# Fitting a minibinder to a SnoaL-like protein

The starting design is a 63-residue minibinder that rests its first and third helices against a SnoaL-like domain-containing protein from Williamsia.

Target: MHAFRSAVESNKVDDIASLLDEKVTFNSPVAFKSFEGRETVAFVLQTAFETFEDFEYVRELDSPLDGYTGLVFRAKVDGLDIEGCDFIHETPDRLIDEFTVMLRPMKATQAFAEKMGAKLPKK

Starting binder: GMSRKELEASFMRQFADIMADANKQDGGPPEKTRRFAELAKNAKNMSADEYSAEFRRIWKMDQ

The two are predicted to dock like this:
């Protein structure tokens, strides 16, 4: 099981920054432009987990030659069913340097993006 | 590391920039792109409530 998945399933989301490379990028499902930096990306991920309801990882896919792991999940946003995959790349030192989220379907993806953009992490 | 305020500002700026890029890529209204870019530039000087209200106003432009 990937360390990121273990942290999420153990309710240790506040500790995920230690899994990230200093120059990590987060690629959102709605644009090619990335969030950058360990602290900002950890904040983005924590905010995303606060936005998703009933979040559950349902499958783990591995690509060891590429250094990628795919974590398939199901959740809800504003009562809408949403599904997605976290594509995670690691450095040779086992730190996450790229985190890409892809989501389906369109309406739930748009609801997620709106809530993320209008939401401050402490609200 | 960054303070909570600095993290919030960084998030708000980067998110607004990302939405400007998405609207441009999707062929959305050029004014919507411009206003998201302006929101990103102004985010540091806005309260959370001001930012959220402006973000939602821009988000709904010509959907």
């Amino acid at each position: 099981m990937h360390a990121f998945r273990s942290a999420v399933e153990s309710n240790k989301v506040d500790d995920i920054a230690s899994l990230l490379d200093e120059k990590v990028t987060f690629n959102s499902p709605v644009a090619f432009k990335s969030f950058e930096g360990r602290e900002t990306v950890a904040f983005v991920l924590q905010t995303a987990f606060e936005t998703f309801e009933d979040f559950e990882y349902v499958r783990e896919l591995d690509s060891p030659l590429d250094g990628y792991t795919g974590l398939v999940f199901r959740a809800k946003v504003d009562g809408l069913d949403i599904e997605g995959c976290d594509f995670i790349h690691e450095t040779p030192d086992r730190l996450i340097d790229e985190f890409t989220v892809m989501l389906r379907p369109m309406k739930a993806t748009q609801a997620f993006a709106e809530k993320m953009g209008a939401k401050l992490p402490k609200k | 590391g960054m303070s909570r305020k600095e993290l919030e500002a960084s998030f708000m700026r980067q998110f607004a920039d990302i939405m400007a890029d998405a609207n441009k890529q999707d062929g959305g209204p050029p004014e919507k792109t411009r206003r998201f870019a302006e929101l990103a530039k102004n985010a540091k000087n806005m309260s959370a409530d001001e930012y959220s209200a402006e973000f939602r106003r821009i988000w709904k432009m010509d959907q």

Helix 1 lies along the target's Ala31–Glu36 loop and the helix carrying Phe43, while helix 3 covers target residues Gln110 to Leu120. Every structure here is a prediction, and every outcome is computed from those structures, not measured. Each round mutates the best binder so far, called the parent.

## Round 1

What happens when the binder takes Phe15Val and Arg56Tyr?

Predicted binding is much weaker, and the parent stays. Phe15 lay against the target's Phe35, Met116 and Gly117, and Arg56 against Ala118. The variant cannot be placed reliably. Valine may be too short to fill the phenyl ring's space, though either mutation could be responsible.

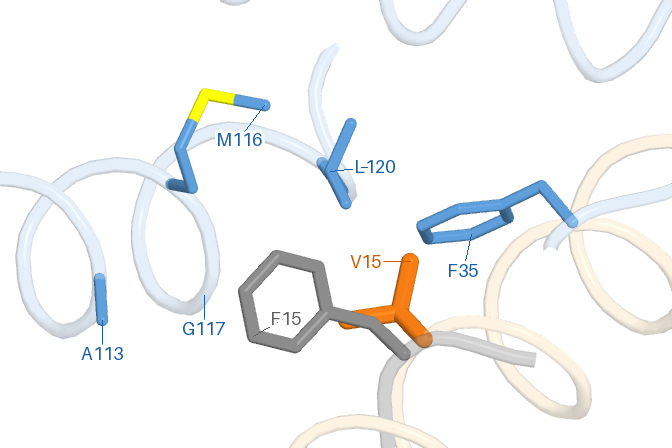
Phe15Val near target Phe35, Met116 and Gly117, with the old side chain gray, the new one orange and target residues blue. Throughout, dashed lines are the polar contacts of just the one model drawn; the discussion ignores those that don't recur across predictions.

## Round 2

How do Ile18Leu and Asp21Asn fare?

The calculation strongly disfavors them, so neither is kept. Ile18 touched the target's Lys33 and Phe35, and Asp21 also met Lys33. No dependable arrangement emerges. Altered branching or a lost negative charge beside the lysine might matter, but the contacts do not explain so large a drop.

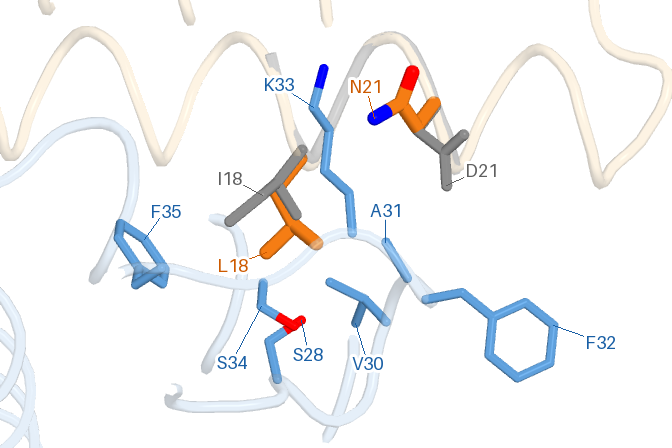
Ile18Leu and Asp21Asn, overlaid on the parent's pose, by target Lys33 and Phe35.

## Round 3

What about Asp17Trp with Asp21Trp?

The pair is expected to reduce affinity and is dropped. Asp17 only grazed the target's Lys33, while Asp21 rested against it. The variant's position is uncertain, but bulky neutral rings plausibly suit this lysine less well than carboxylates do.

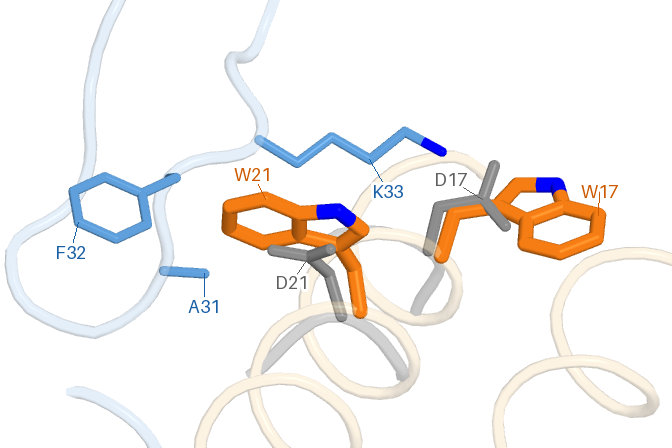
Asp17Trp and Asp21Trp, overlaid on the parent's pose, beside target Lys33.

## Round 4

Where do Phe11Tyr and Gln14Gly lead?

Predicted affinity is far lower, and the parent stands. Phe11 sat among the target's Phe35, Phe43, Val44 and Met116. Gln14 touched Phe35 and hydrogen-bonded to the Glu36 backbone. The model finds no clear fit. Glycine cannot supply that side-chain bond and tends to loosen helices, although this round cannot separate the mutations.

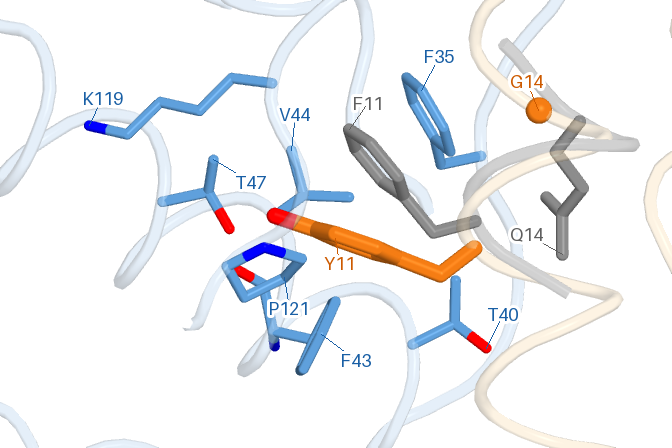
Phe11Tyr and Gln14Gly, overlaid on the parent's pose, near target Phe35, Phe43 and Val44.

## Round 5

What does Phe11Glu do alone?

The modelled interaction gets weaker, so Phe11 remains. No trustworthy complex results. The likely cost is putting a charge where a ring nestled among the target's nonpolar Phe35, Phe43, Val44 and Met116.

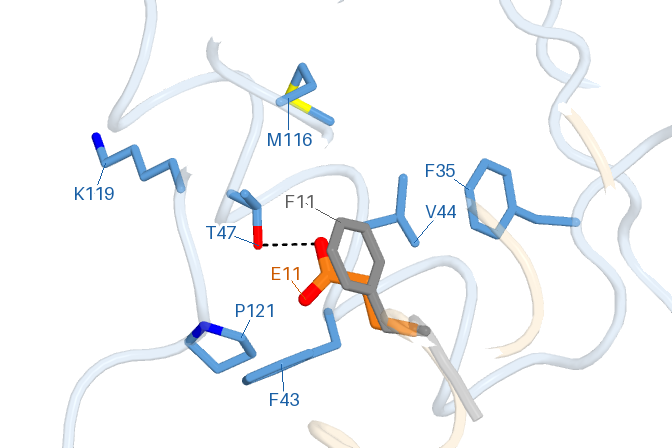
Phe11Glu among target Phe35, Phe43, Val44 and Met116.

## Round 6

How does the binder respond to Gln14Glu and Asp21Ser?

Both are discarded, as predicted binding is much weaker. The variant has no well-defined placement. Glutamate lacks glutamine's hydrogen-bond donor, which may matter at the target's Glu36 backbone, and serine removes a charge beside Lys33. Either could contribute.

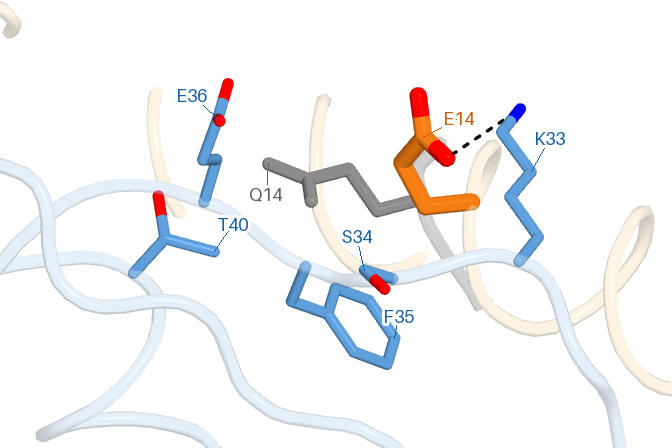
Gln14Glu near target Phe35 and Glu36.

## Round 7

What follows from Phe15Trp with Ala48Val?

Predicted affinity is essentially unchanged, and the parent is retained. Trp15 keeps the target's Phe35 and Met116, gives up Gly117, reaches Ser28 and Val30, and hydrogen-bonds to the Ala113 backbone. Val48 touches Leu120, as alanine did. Elsewhere, binder Glu8 and Met19 gain contacts, while Ala22 loses target Ala31 and Phe55 loses Ala118. Gains and losses may simply cancel.

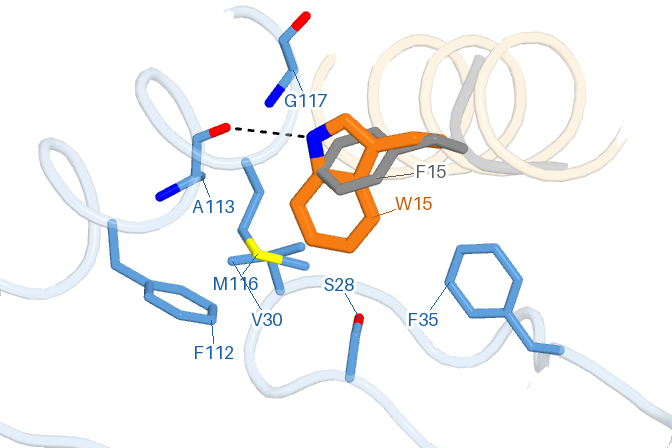
Phe15Trp near target Val30, Phe35, Ala113 and Met116.

## Round 8

What do Phe55Tyr and Trp59Phe bring?

The calculation favors them, and this variant becomes the parent. Tyr55 keeps the target's Gly117 and Ala118, adds Glu114, and hydrogen-bonds to the Ala113 backbone. Phe59 covers Gln110, Ala113 and Glu114, as tryptophan did.

Binder Lys60 gains a salt bridge with Glu114, and Arg4 a hydrogen bond to the Lys123 backbone. The target's Leu120 trades binder Met12 and Ala48 for Glu8. The new polar links may explain the gain, but neither mutation is isolated.

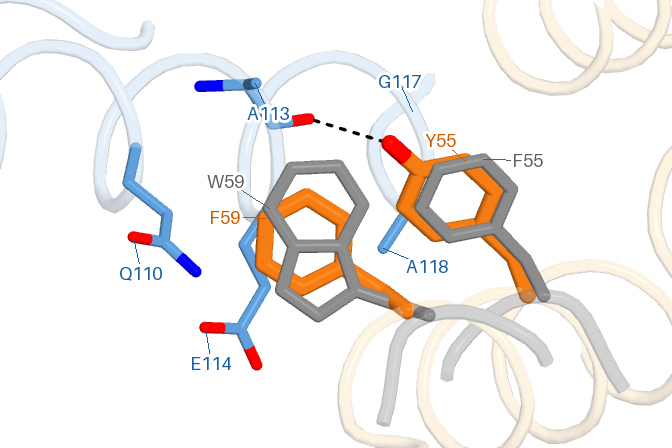
Phe55Tyr and Trp59Phe against target Gln110, Ala113, Glu114 and Gly117.

## Round 9

What does Phe11Tyr do by itself in this parent?

It is expected to enhance affinity and is carried forward. The ring still meets the target's Phe35, Phe43, Val44 and Leu120, and its hydroxyl now bonds to the Met116 backbone. Binder Glu8 also gains Phe43, and Met12 regains Leu120. Tyrosine seems to add a polar anchor while preserving the nonpolar fit. This casts suspicion on Gln14Gly in round 4, although that parent was different.

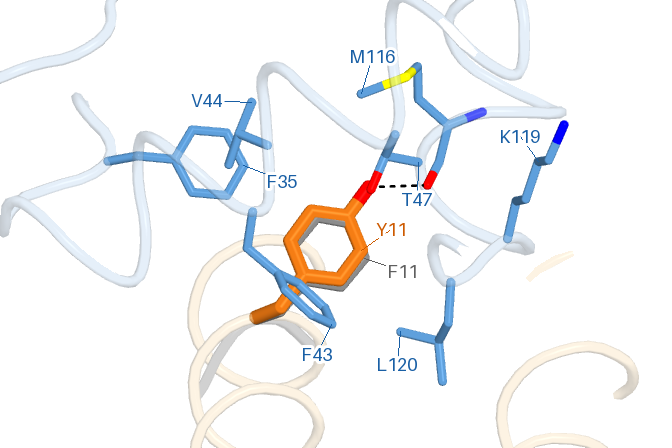
Phe11Tyr among target Phe35, Phe43, Met116 and Leu120.

## Round 10

What is the effect of Ala22Leu?

The modelled interaction gets far weaker, so alanine stays. Ala22 sat against the target's Ala31, and the leucine variant cannot be positioned with confidence. There is probably little room beside this loop for more than a methyl group.

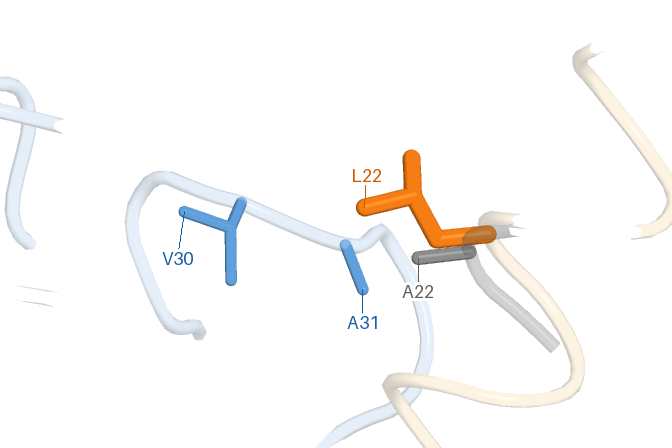
Ala22Leu beside target Val30 and Ala31.

## Round 11

How do Tyr51Trp and Arg56Leu play out?

Predicted binding is much stronger, making this the new parent. Tyr51 merely brushed the target's Gly117, whereas Trp51 lies against Gly117 and Leu120. Leu56 keeps Ala118, adds Glu114, and removes a positive charge near the target's Lys115.

Binder Ile18 gains Ser34, Ala48 regains Leu120, and Ser52 bonds to the Gly117 backbone, while Tyr55 loses Ala118. Fuller nonpolar cover and less repulsion are both plausible causes, and their shares are unknown.

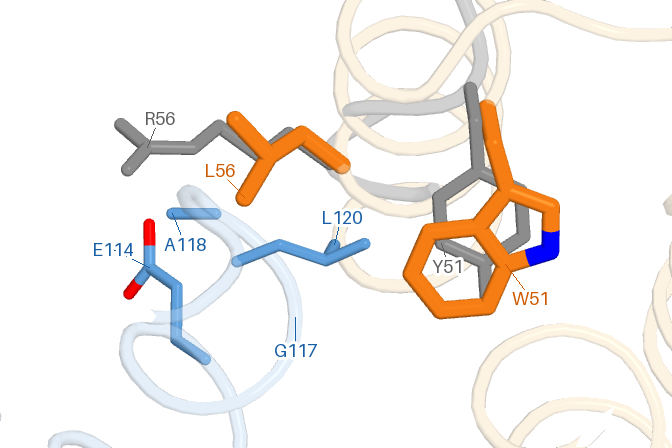
Tyr51Trp and Arg56Leu near target Glu114, Gly117, Ala118 and Leu120.

## Round 12

What comes of Ile18Trp with Ser52Ile?

Expected affinity falls sharply, and neither mutation survives. Ile18 fitted along the target's Lys33, Ser34 and Phe35, while Ser52 touched Ala118 and bonded to the Gly117 backbone. The variant's placement is unresolved. Isoleucine has no hydroxyl to offer, and either larger side chain might crowd the interface.

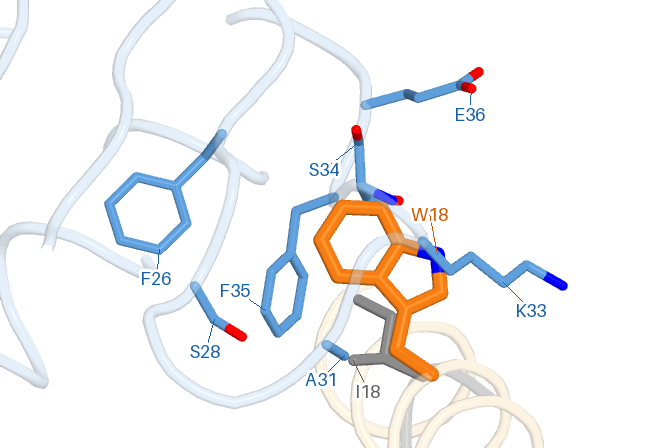
Ile18Trp, overlaid on the parent's pose, by target Lys33, Ser34 and Phe35.

## Round 13

And Tyr55Phe with Phe59Leu?

The calculation sees little difference, so the parent continues. Phe55 keeps the target's Gly117 but loses Glu114 and the Ala113 hydrogen bond. Leu59 holds Glu114 but leaves Gln110 and Ala113. The contacts do not explain why this costs so little, and the result cautions against crediting round 8 to the tyrosine's bond alone.

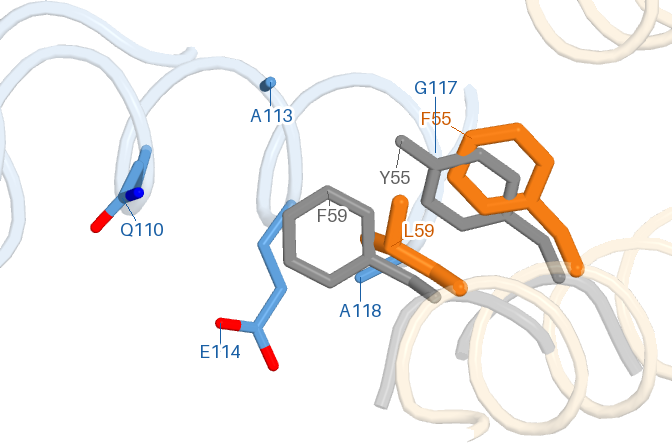
Tyr55Phe and Phe59Leu near target Ala113, Glu114 and Gly117.

## Round 14

What do Met2Gln and Ala48Gln change?

Predicted affinity is much lower, and both are set aside. Met2, in a binder loop, lay against the target's Glu39 and made a backbone hydrogen bond to it. Ala48 touched Leu120. No reliable complex is found. A polar amide may suit Leu120 less well than alanine or valine, but losing methionine could also matter.

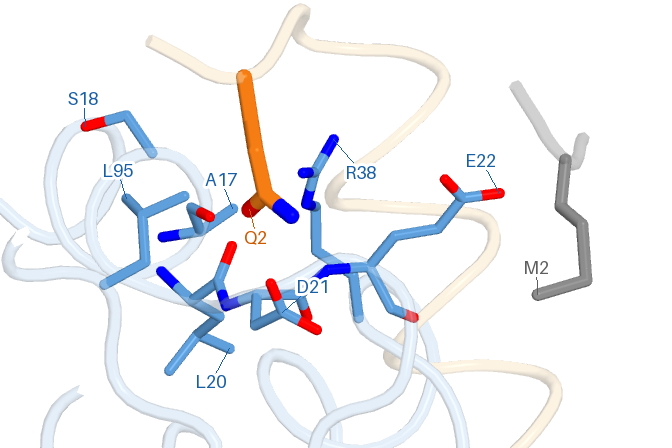
Met2Gln, overlaid on the parent's pose, with target Leu20, Asp21, Glu22 and Arg38.

## Round 15

How does Arg4Ser with Ser10Phe compare?

This pair is heavily disfavored by the calculation, leaving the parent in place. Arg4 leaned on the target's Phe43 and bonded to the backbone of Pro121 and Lys122. Ser10 hydrogen-bonded to Thr40. The new arrangement is uncertain, but serine probably lacks arginine's reach, and a phenyl ring cannot replace a hydroxyl.

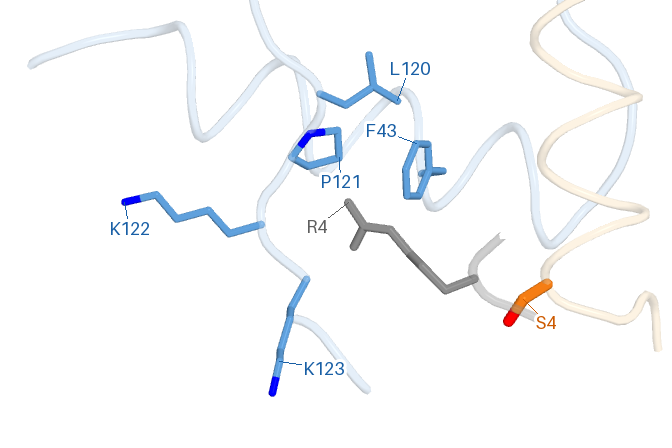
Arg4Ser, overlaid on the parent's pose, near target Phe43, Pro121 and Lys122.

## Round 16

What results from Glu8Leu and Asp21Tyr?

The modelled interaction weakens greatly, and the parent holds. Glu8 touched the target's Leu120 and Asp21 its Lys33, but the variant finds no convincing position. Every variant replacing Asp21 has fared worse, suggesting that its charge helps, though each carried another mutation.

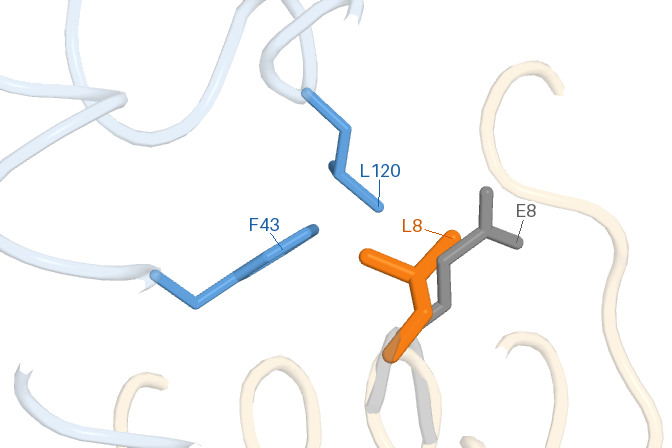
Glu8Leu, overlaid on the parent's pose, beside target Phe43 and Leu120.

## What this target wants

The best design comes from round 11 and carries Phe11Tyr, Tyr51Trp, Phe55Tyr, Arg56Leu and Trp59Phe. Its interface is confidently modelled, and its predicted binding is far stronger than the starting design's.

Final binder: GMSRKELEASYMRQFADIMADANKQDGGPPEKTRRFAELAKNAKNMSADEWSAEYLRIFKMDQ

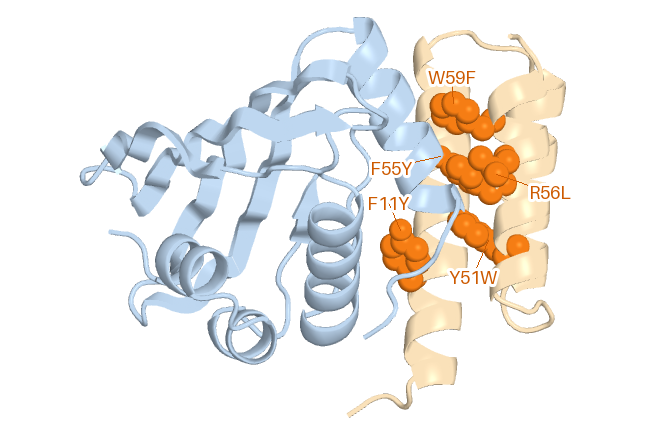
The final complex, with the target pale blue, the binder pale orange and side chains that differ from the start as orange spheres.

On binder helix 1, the predictions favor aromatic rings against the target's Phe35 and Met116: tyrosine at 11, which also bonds to the backbone, and phenylalanine or tryptophan at 15. They support keeping Ile18 and a small Ala22 along the target's loop. Arg4, Ser10, Gln14 and Asp21 appear worth preserving as polar partners, though none was tested alone.

On helix 3, they favor nonpolar cover from Glu114 to Leu120, supplied jointly by Trp51 and Leu56, with small residues at 48 and 52 and Lys60 pairing with Glu114. Positions 55 and 59 tolerate some variation among aromatic or nonpolar side chains.

The predictions argue against a negative charge at 11 and extra bulk at 22. More tentatively, they discourage shrinking 15, removing the polar partners, or placing a positive charge near the target's Lys115.